# An antibody Fv against a sarcosine oxidase gamma subunit

The site posed a problem of mixed chemistry. Strands, loops and one face of a helix placed exposed backbone and nonpolar side chains beside both acidic and basic groups, and a binder had to cover this surface without stranding polar atoms away from water. The target was a sarcosine oxidase gamma subunit family protein from Acetobacteraceae, possibly a single domain of it. All structures and binding effects described here were computed, not measured.

Target sequence: MSDVMTASQARFDVAAGPDLRRWVLQGRDAGLAAGAAAFGLSGVPDMLRTAQVAGGTAARLGPHELVFFAEPDRADAICSALQAGLKDIPSSLVEISDRQVAIDISGPDVELVLSSLSPMDFNIRAFPVGMATRTLLAKADGMVWRTGPQSFRLEVWRSFVPYMTEYLQKVACDVRF

Starting Fv: VH: QVQLVQSGAEVKKPGSSVKVSCKASGGTDVFSKFSWVRQAPGQGLEWMGWIILGIGYTNYAQKFQGRVIITADESSNTAYMELNSLKSEDTAVYYCAKAARIYDPGTQYPIGSVIDIWGQGTMVTVSS VL: DIVLTQTPLSLPVSLGDQASISCRSSQSLLDDDGNTFLHWYLQKPGQSPKLLIYKVSNRASGVPDRFSGSGSGTDFTLKISRVEAEDLGVYFCSQTDSSFRTTFGAGTKLELK

HC and LC mark the binder's heavy and light chains, numbered sequentially along each chain. Residues without a prefix belong to the target. Each variant was built on the baseline, the best design up to that point.

## The aromatic contacts and their neighbours

Relative to the starting baseline, HC Y57F with HC Y109W was predicted to bind far worse, and no reliable pose emerged. HC Y57, in CDR-H2, had rested against Q9, F12 and A172 and hydrogen-bonded to the backbone of A10 and F12. HC Y109, in CDR-H3, had hydrogen-bonded to Q52 and T57 while lying against W145, T147 and R153. Both hydroxyls disappeared, a plausible cost that could not be divided between the mutations.

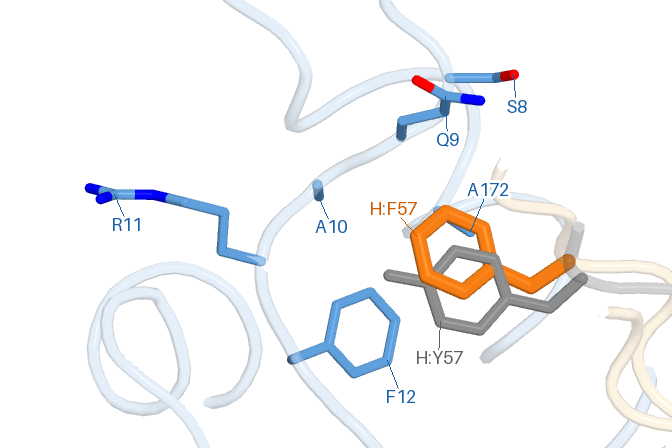
HC Y57F beside target Q9, A10, F12 and A172, with the old side chain gray, the new one orange and target residues blue. Here and below, any dashes link polar atoms that lie close in one sampled model; the description keeps to bonds found in a majority of the models.

Next came HC G54R with HC P110Y, which greatly worsened predicted binding and left the docking uncertain. HC G54 had only grazed T165, and HC P110 had sat against D104. Either large replacement may have crowded the interface or reshaped its loop.

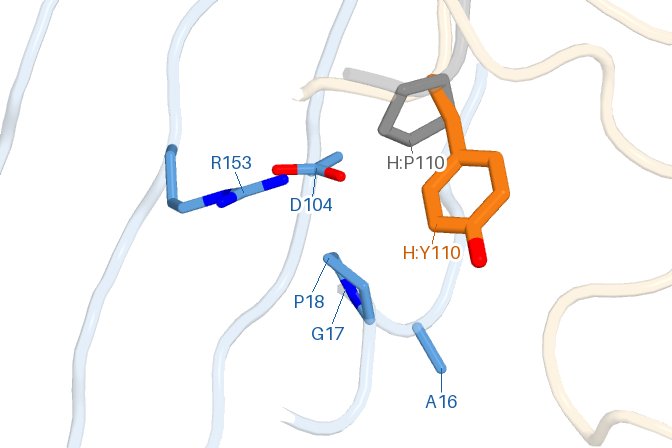
HC P110Y, overlaid on the earlier pose, near target A16, P18, D104 and R153.

Assessed together, HC Y57D and LC F100V fell far below the baseline in the prediction, with no convincing complex. LC F100, in CDR-L3, had covered F12, D13, G107 and P108. The pair removed the rings on either side of F12, probably sacrificing much of the packing there.

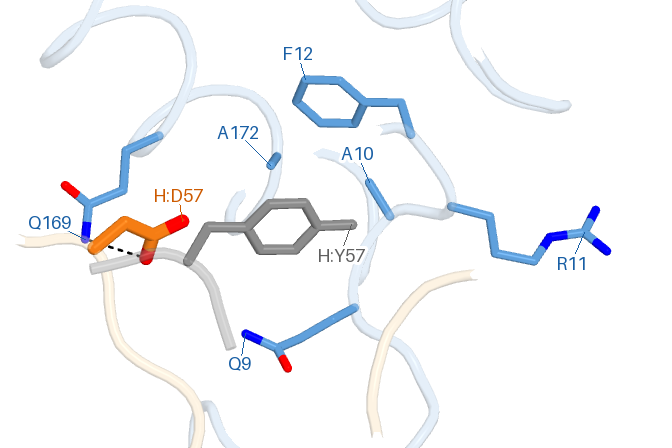
HC Y57D near target Q9, A10, F12 and A172.

For LC F100T alone, computed affinity was far lower, and the Fv found no dependable placement. This isolated the position: a short, polar threonine presumably could not cover the surface that the phenyl ring had spanned.

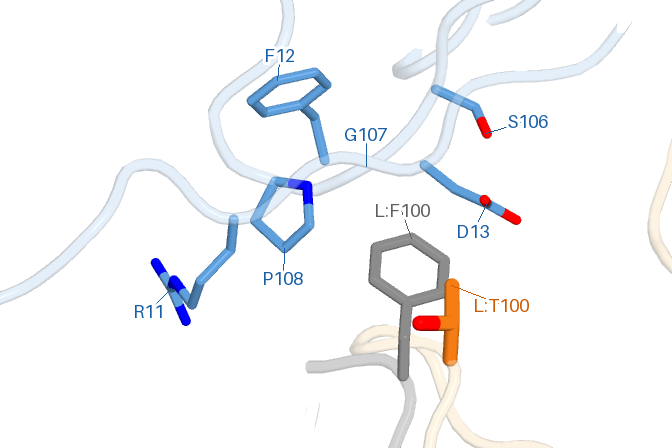
LC F100T near target F12, D13, G107 and P108.

It seemed that HC I55Y with HC Y109L left predicted affinity far lower, without a trustworthy pose. HC I55 had leaned on helix residue T165, where tyrosine may have been too bulky. Leucine could not reproduce the hydrogen bonds of HC Y109, so either mutation could have been responsible.

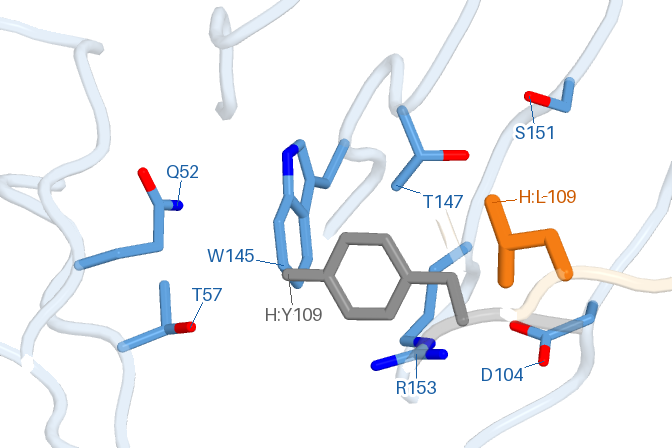
HC Y109L near target Q52, T57, W145, T147 and R153.

When HC K33I and LC D32S entered the binder, modelled affinity fell steeply and the binding mode became unclear. HC K33, in CDR-H1, had formed a salt bridge with D13, whereas LC D32 had merely brushed Q150. Depriving D13 of that partner was the likelier cause, though it was not tested separately.

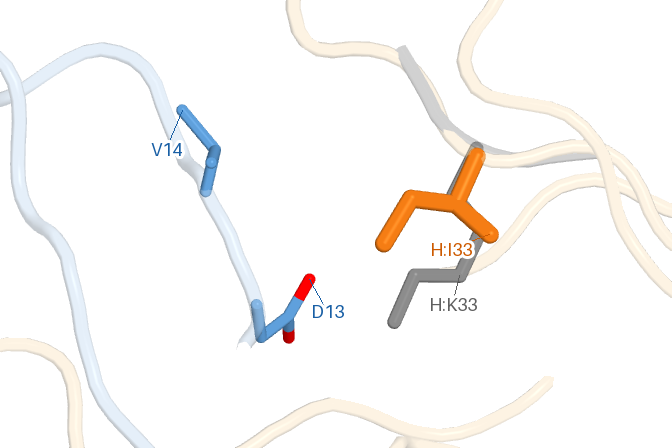
HC K33I, overlaid on the earlier pose, beside target D13 and V14.

## The N-terminal segment and the helix

Against the baseline, HC Y57H was predicted to bind better, and it was carried forward. Histidine kept the hydrogen bond to the F12 backbone and the packing against F12 and A172, while giving up contact with Q9 and A10. Elsewhere, HC T58 gained a hydrogen bond to Q9, HC V30 reached T165 and HC P110 met A15, although LC F100 left P108. A smaller ring that still offered hydrogen bonding may have let the neighbouring residues settle closer.

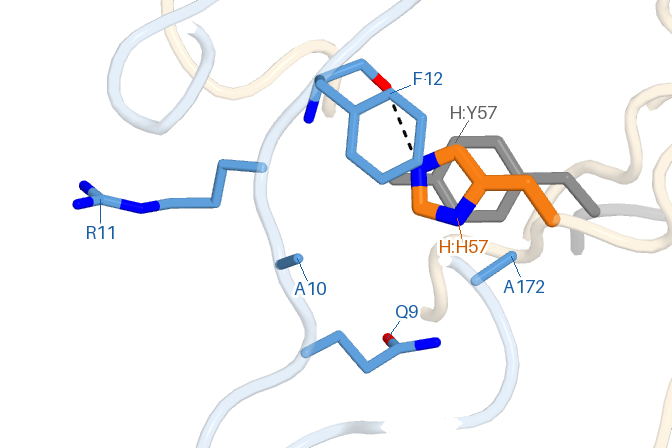
HC Y57H beside target Q9, A10, F12 and A172.

The pairing of HC I55S and HC Q108K sharply weakened predicted binding and yielded no credible pose. In the new baseline, HC I55 had nestled among V14, T165 and L168, and HC Q108 had touched P18 and E71. Serine probably left that largely nonpolar patch underfilled, although the lysine's share of the loss was unknown.

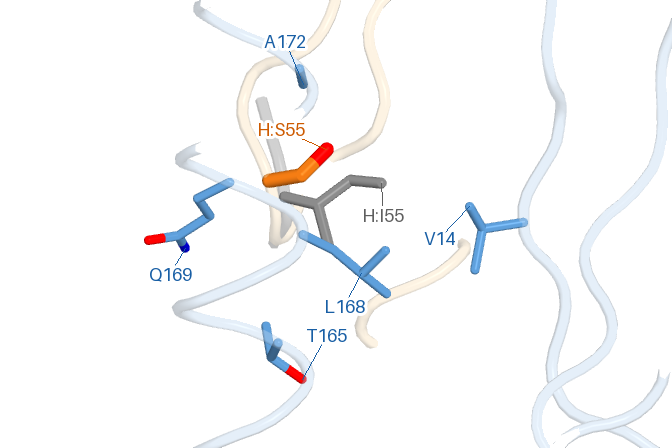
HC I55S, overlaid on the earlier pose, near target V14, T165 and L168.

## CDR-H3 and CDR-L3 across the strands and loops

With HC R101I and HC Y103T, the binder was expected to underperform the baseline by a wide margin, and its position was unresolved. HC R101 had paired with D13, hydrogen-bonded to the V14 backbone and lain against A15. HC Y103 had scarcely reached A16. Isoleucine could supply neither of arginine's polar interactions, making it the stronger suspect.

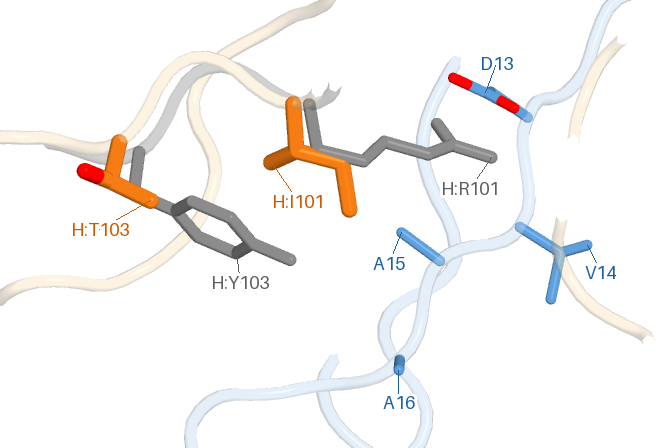
HC R101I and HC Y103T, overlaid on the earlier pose, near target D13, V14, A15 and A16.

For HC G106V with HC Y109R, computed affinity improved, and both joined the baseline. Like glycine before it, HC V106 only skimmed E71. HC R109 kept tyrosine's packing against T147 but not R153. At Q9, hydrogen bonds from HC Q65 and LC R101 replaced those from HC T58, while HC Q108 lost its packing on E71. The local contacts did not explain the gain, and neither mutation could be credited alone.

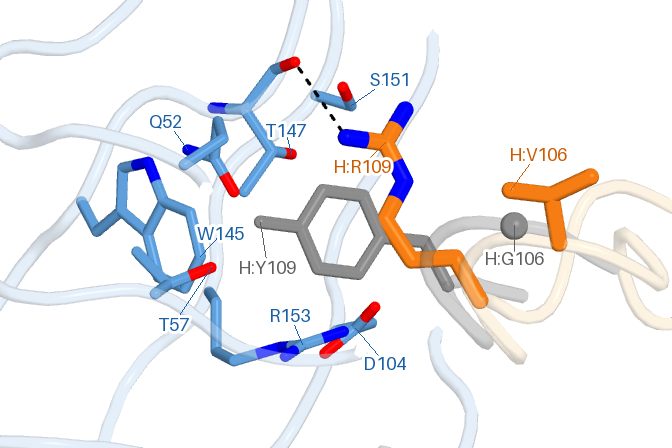
HC Y109R and HC G106V, with target Q52, W145, T147 and R153.

Revisited on this baseline, LC F100T appeared to leave predicted affinity lower. Phenylalanine had touched R11, F12, D13 and G107, but threonine held no lasting target contact. LC S99 also lost R11, and LC R101 lost its bond to Q9. New packing of HC I52 on V14 and HC Q108 on E71 evidently did not compensate for the missing ring.

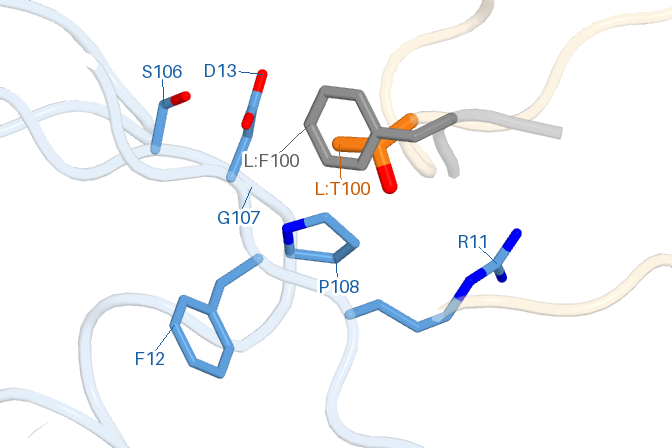
LC F100T near target R11, F12, D13 and G107.

When HC A100R and HC Y103R were introduced, modelled affinity rose, and this variant became the baseline. HC position 100 made no steady target contact before or after. HC R103, however, turned a marginal touch into a hydrogen bond with the A16 backbone and a salt bridge with D104, at the price of approaching the like-charged R153.

The rest of the loop also engaged further: the HC T107 backbone bonded to R153, HC Q108 met P18 and HC R109 met G148. HC I55 lost V14, and HC P110 lost A15. The bonds from HC R103 offered a plausible explanation, but an indirect contribution from HC R100 remained possible.

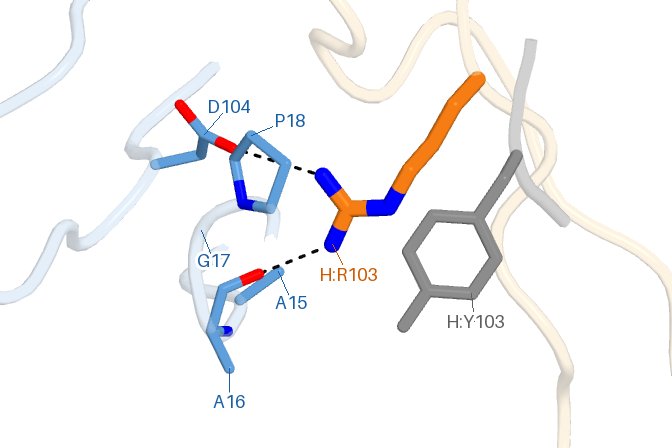
HC Y103R beside target A16 and D104.

## Around R11, D13 and P108

Compared with the baseline, LC S99I was predicted to bind about the same and was not retained. Serine and isoleucine both rested against R11, suggesting that extra nonpolar bulk found nothing more to cover.

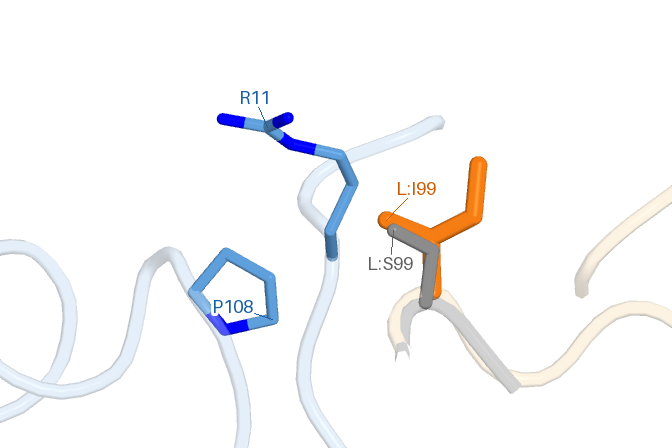
LC S99I near target R11 and P108.

The combination of HC I52R and HC Q108D severely worsened computed binding, leaving no well-defined complex. HC I52 had fitted against D13 and V14, and HC Q108 against P18. Despite the nearby acid, arginine may have been too long for this space, or aspartate may have been a poor partner for the proline.

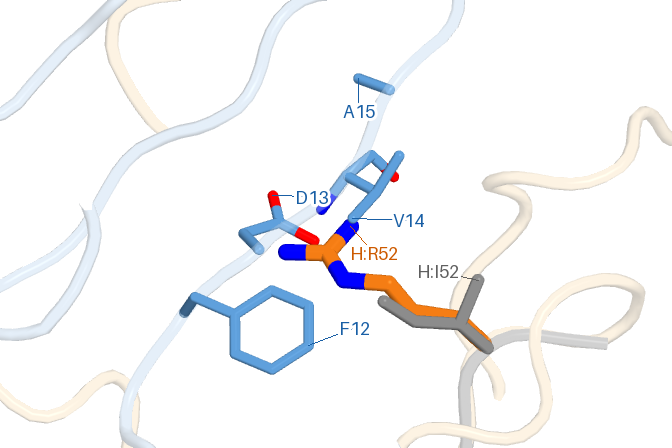
HC I52R, overlaid on the earlier pose, near target D13 and V14.

Assessed alone, HC H57K performed far below the baseline in the prediction and gave no reliable docking. In this baseline, histidine had bonded to the backbone of both A10 and F12 while contacting F12 and A172. Lysine could donate hydrogen bonds but was flexible, charged and without a flat face. With the other variants at this position, that suggested a preference for a ring capable of hydrogen bonding.

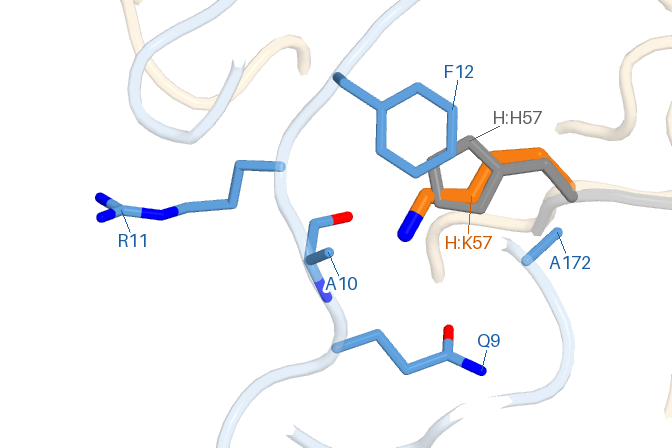
HC H57K, overlaid on the earlier pose, near target A10, F12 and A172.

For LC S98G, expected affinity was essentially maintained, and the baseline stayed. Both residues made only glancing contact with P108, so the serine side chain probably contributed little.

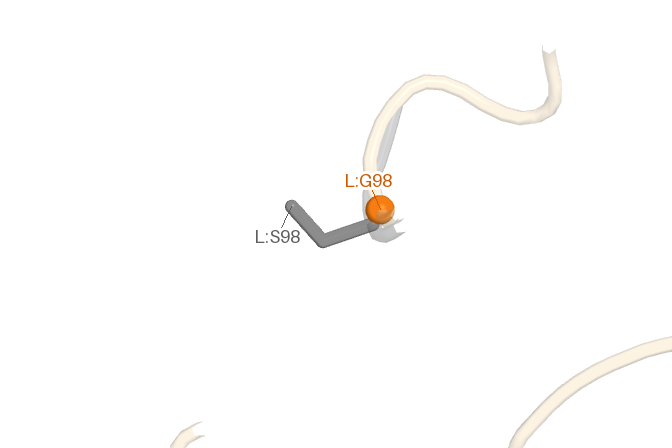
LC S98G, with no target residue close enough to be drawn.

It seemed that HC R101E with LC S98Q left predicted affinity lower. Glutamate kept the packing against A15 but lost the V14 backbone bond and replaced the salt bridge with a like charge beside D13. LC Q98 remained at the fringe of P108, and LC F100 regained contact with that proline. The charge reversal was the most plausible cause, though it was not isolated.

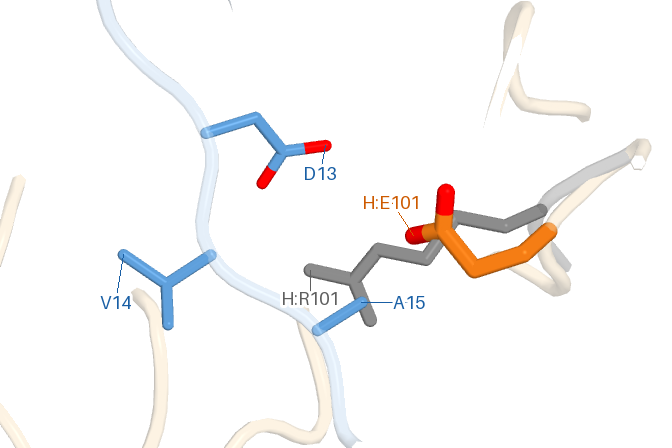
HC R101E near target D13, V14 and A15.

## The interface as a whole

The best design carried HC Y57H, A100R, Y103R, G106V and Y109R, with the light chain unchanged. It was predicted to bind far better than the starting Fv, through a confidently modelled interface.

Final Fv: VH: QVQLVQSGAEVKKPGSSVKVSCKASGGTDVFSKFSWVRQAPGQGLEWMGWIILGIGHTNYAQKFQGRVIITADESSNTAYMELNSLKSEDTAVYYCAKARRIRDPVTQRPIGSVIDIWGQGTMVTVSS VL: DIVLTQTPLSLPVSLGDQASISCRSSQSLLDDDGNTFLHWYLQKPGQSPKLLIYKVSNRASGVPDRFSGSGSGTDFTLKISRVEAEDLGVYFCSQTDSSFRTTFGAGTKLELK

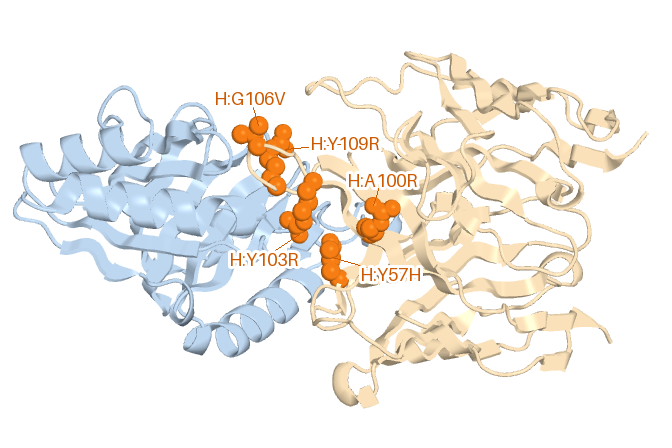
The whole final complex, with the target pale blue, the binder pale orange and side chains that differ from the start as orange spheres.

The predictions favored a binder that gripped the segment from A10 to A16 through both packing and backbone hydrogen bonds. The clearest evidence, from single mutations, lay around F12: a compact, hydrogen-bonding ring at HC 57 and a broad nonpolar ring at LC 100. HC F31 covered V14, A15, A16 and I103 but was never varied.

Paired mutations gave less certain support for positive charges at HC 33 and HC 101 facing D13, and for arginine at HC 103 reaching D104 and the A16 backbone. They also favored keeping isoleucine at HC 52, against D13 and V14, and at HC 55, against T165 and L168. Arginine could replace tyrosine at HC 109, at least alongside HC V106, while LC 98 and LC 99 tolerated the single changes tried.

The changes disfavored by the predictions were lysine at HC 57, a small side chain at LC 100 and, more tentatively, neutral or acidic replacements for the partners of D13 and added bulk at HC 52, 54, 55 or 110.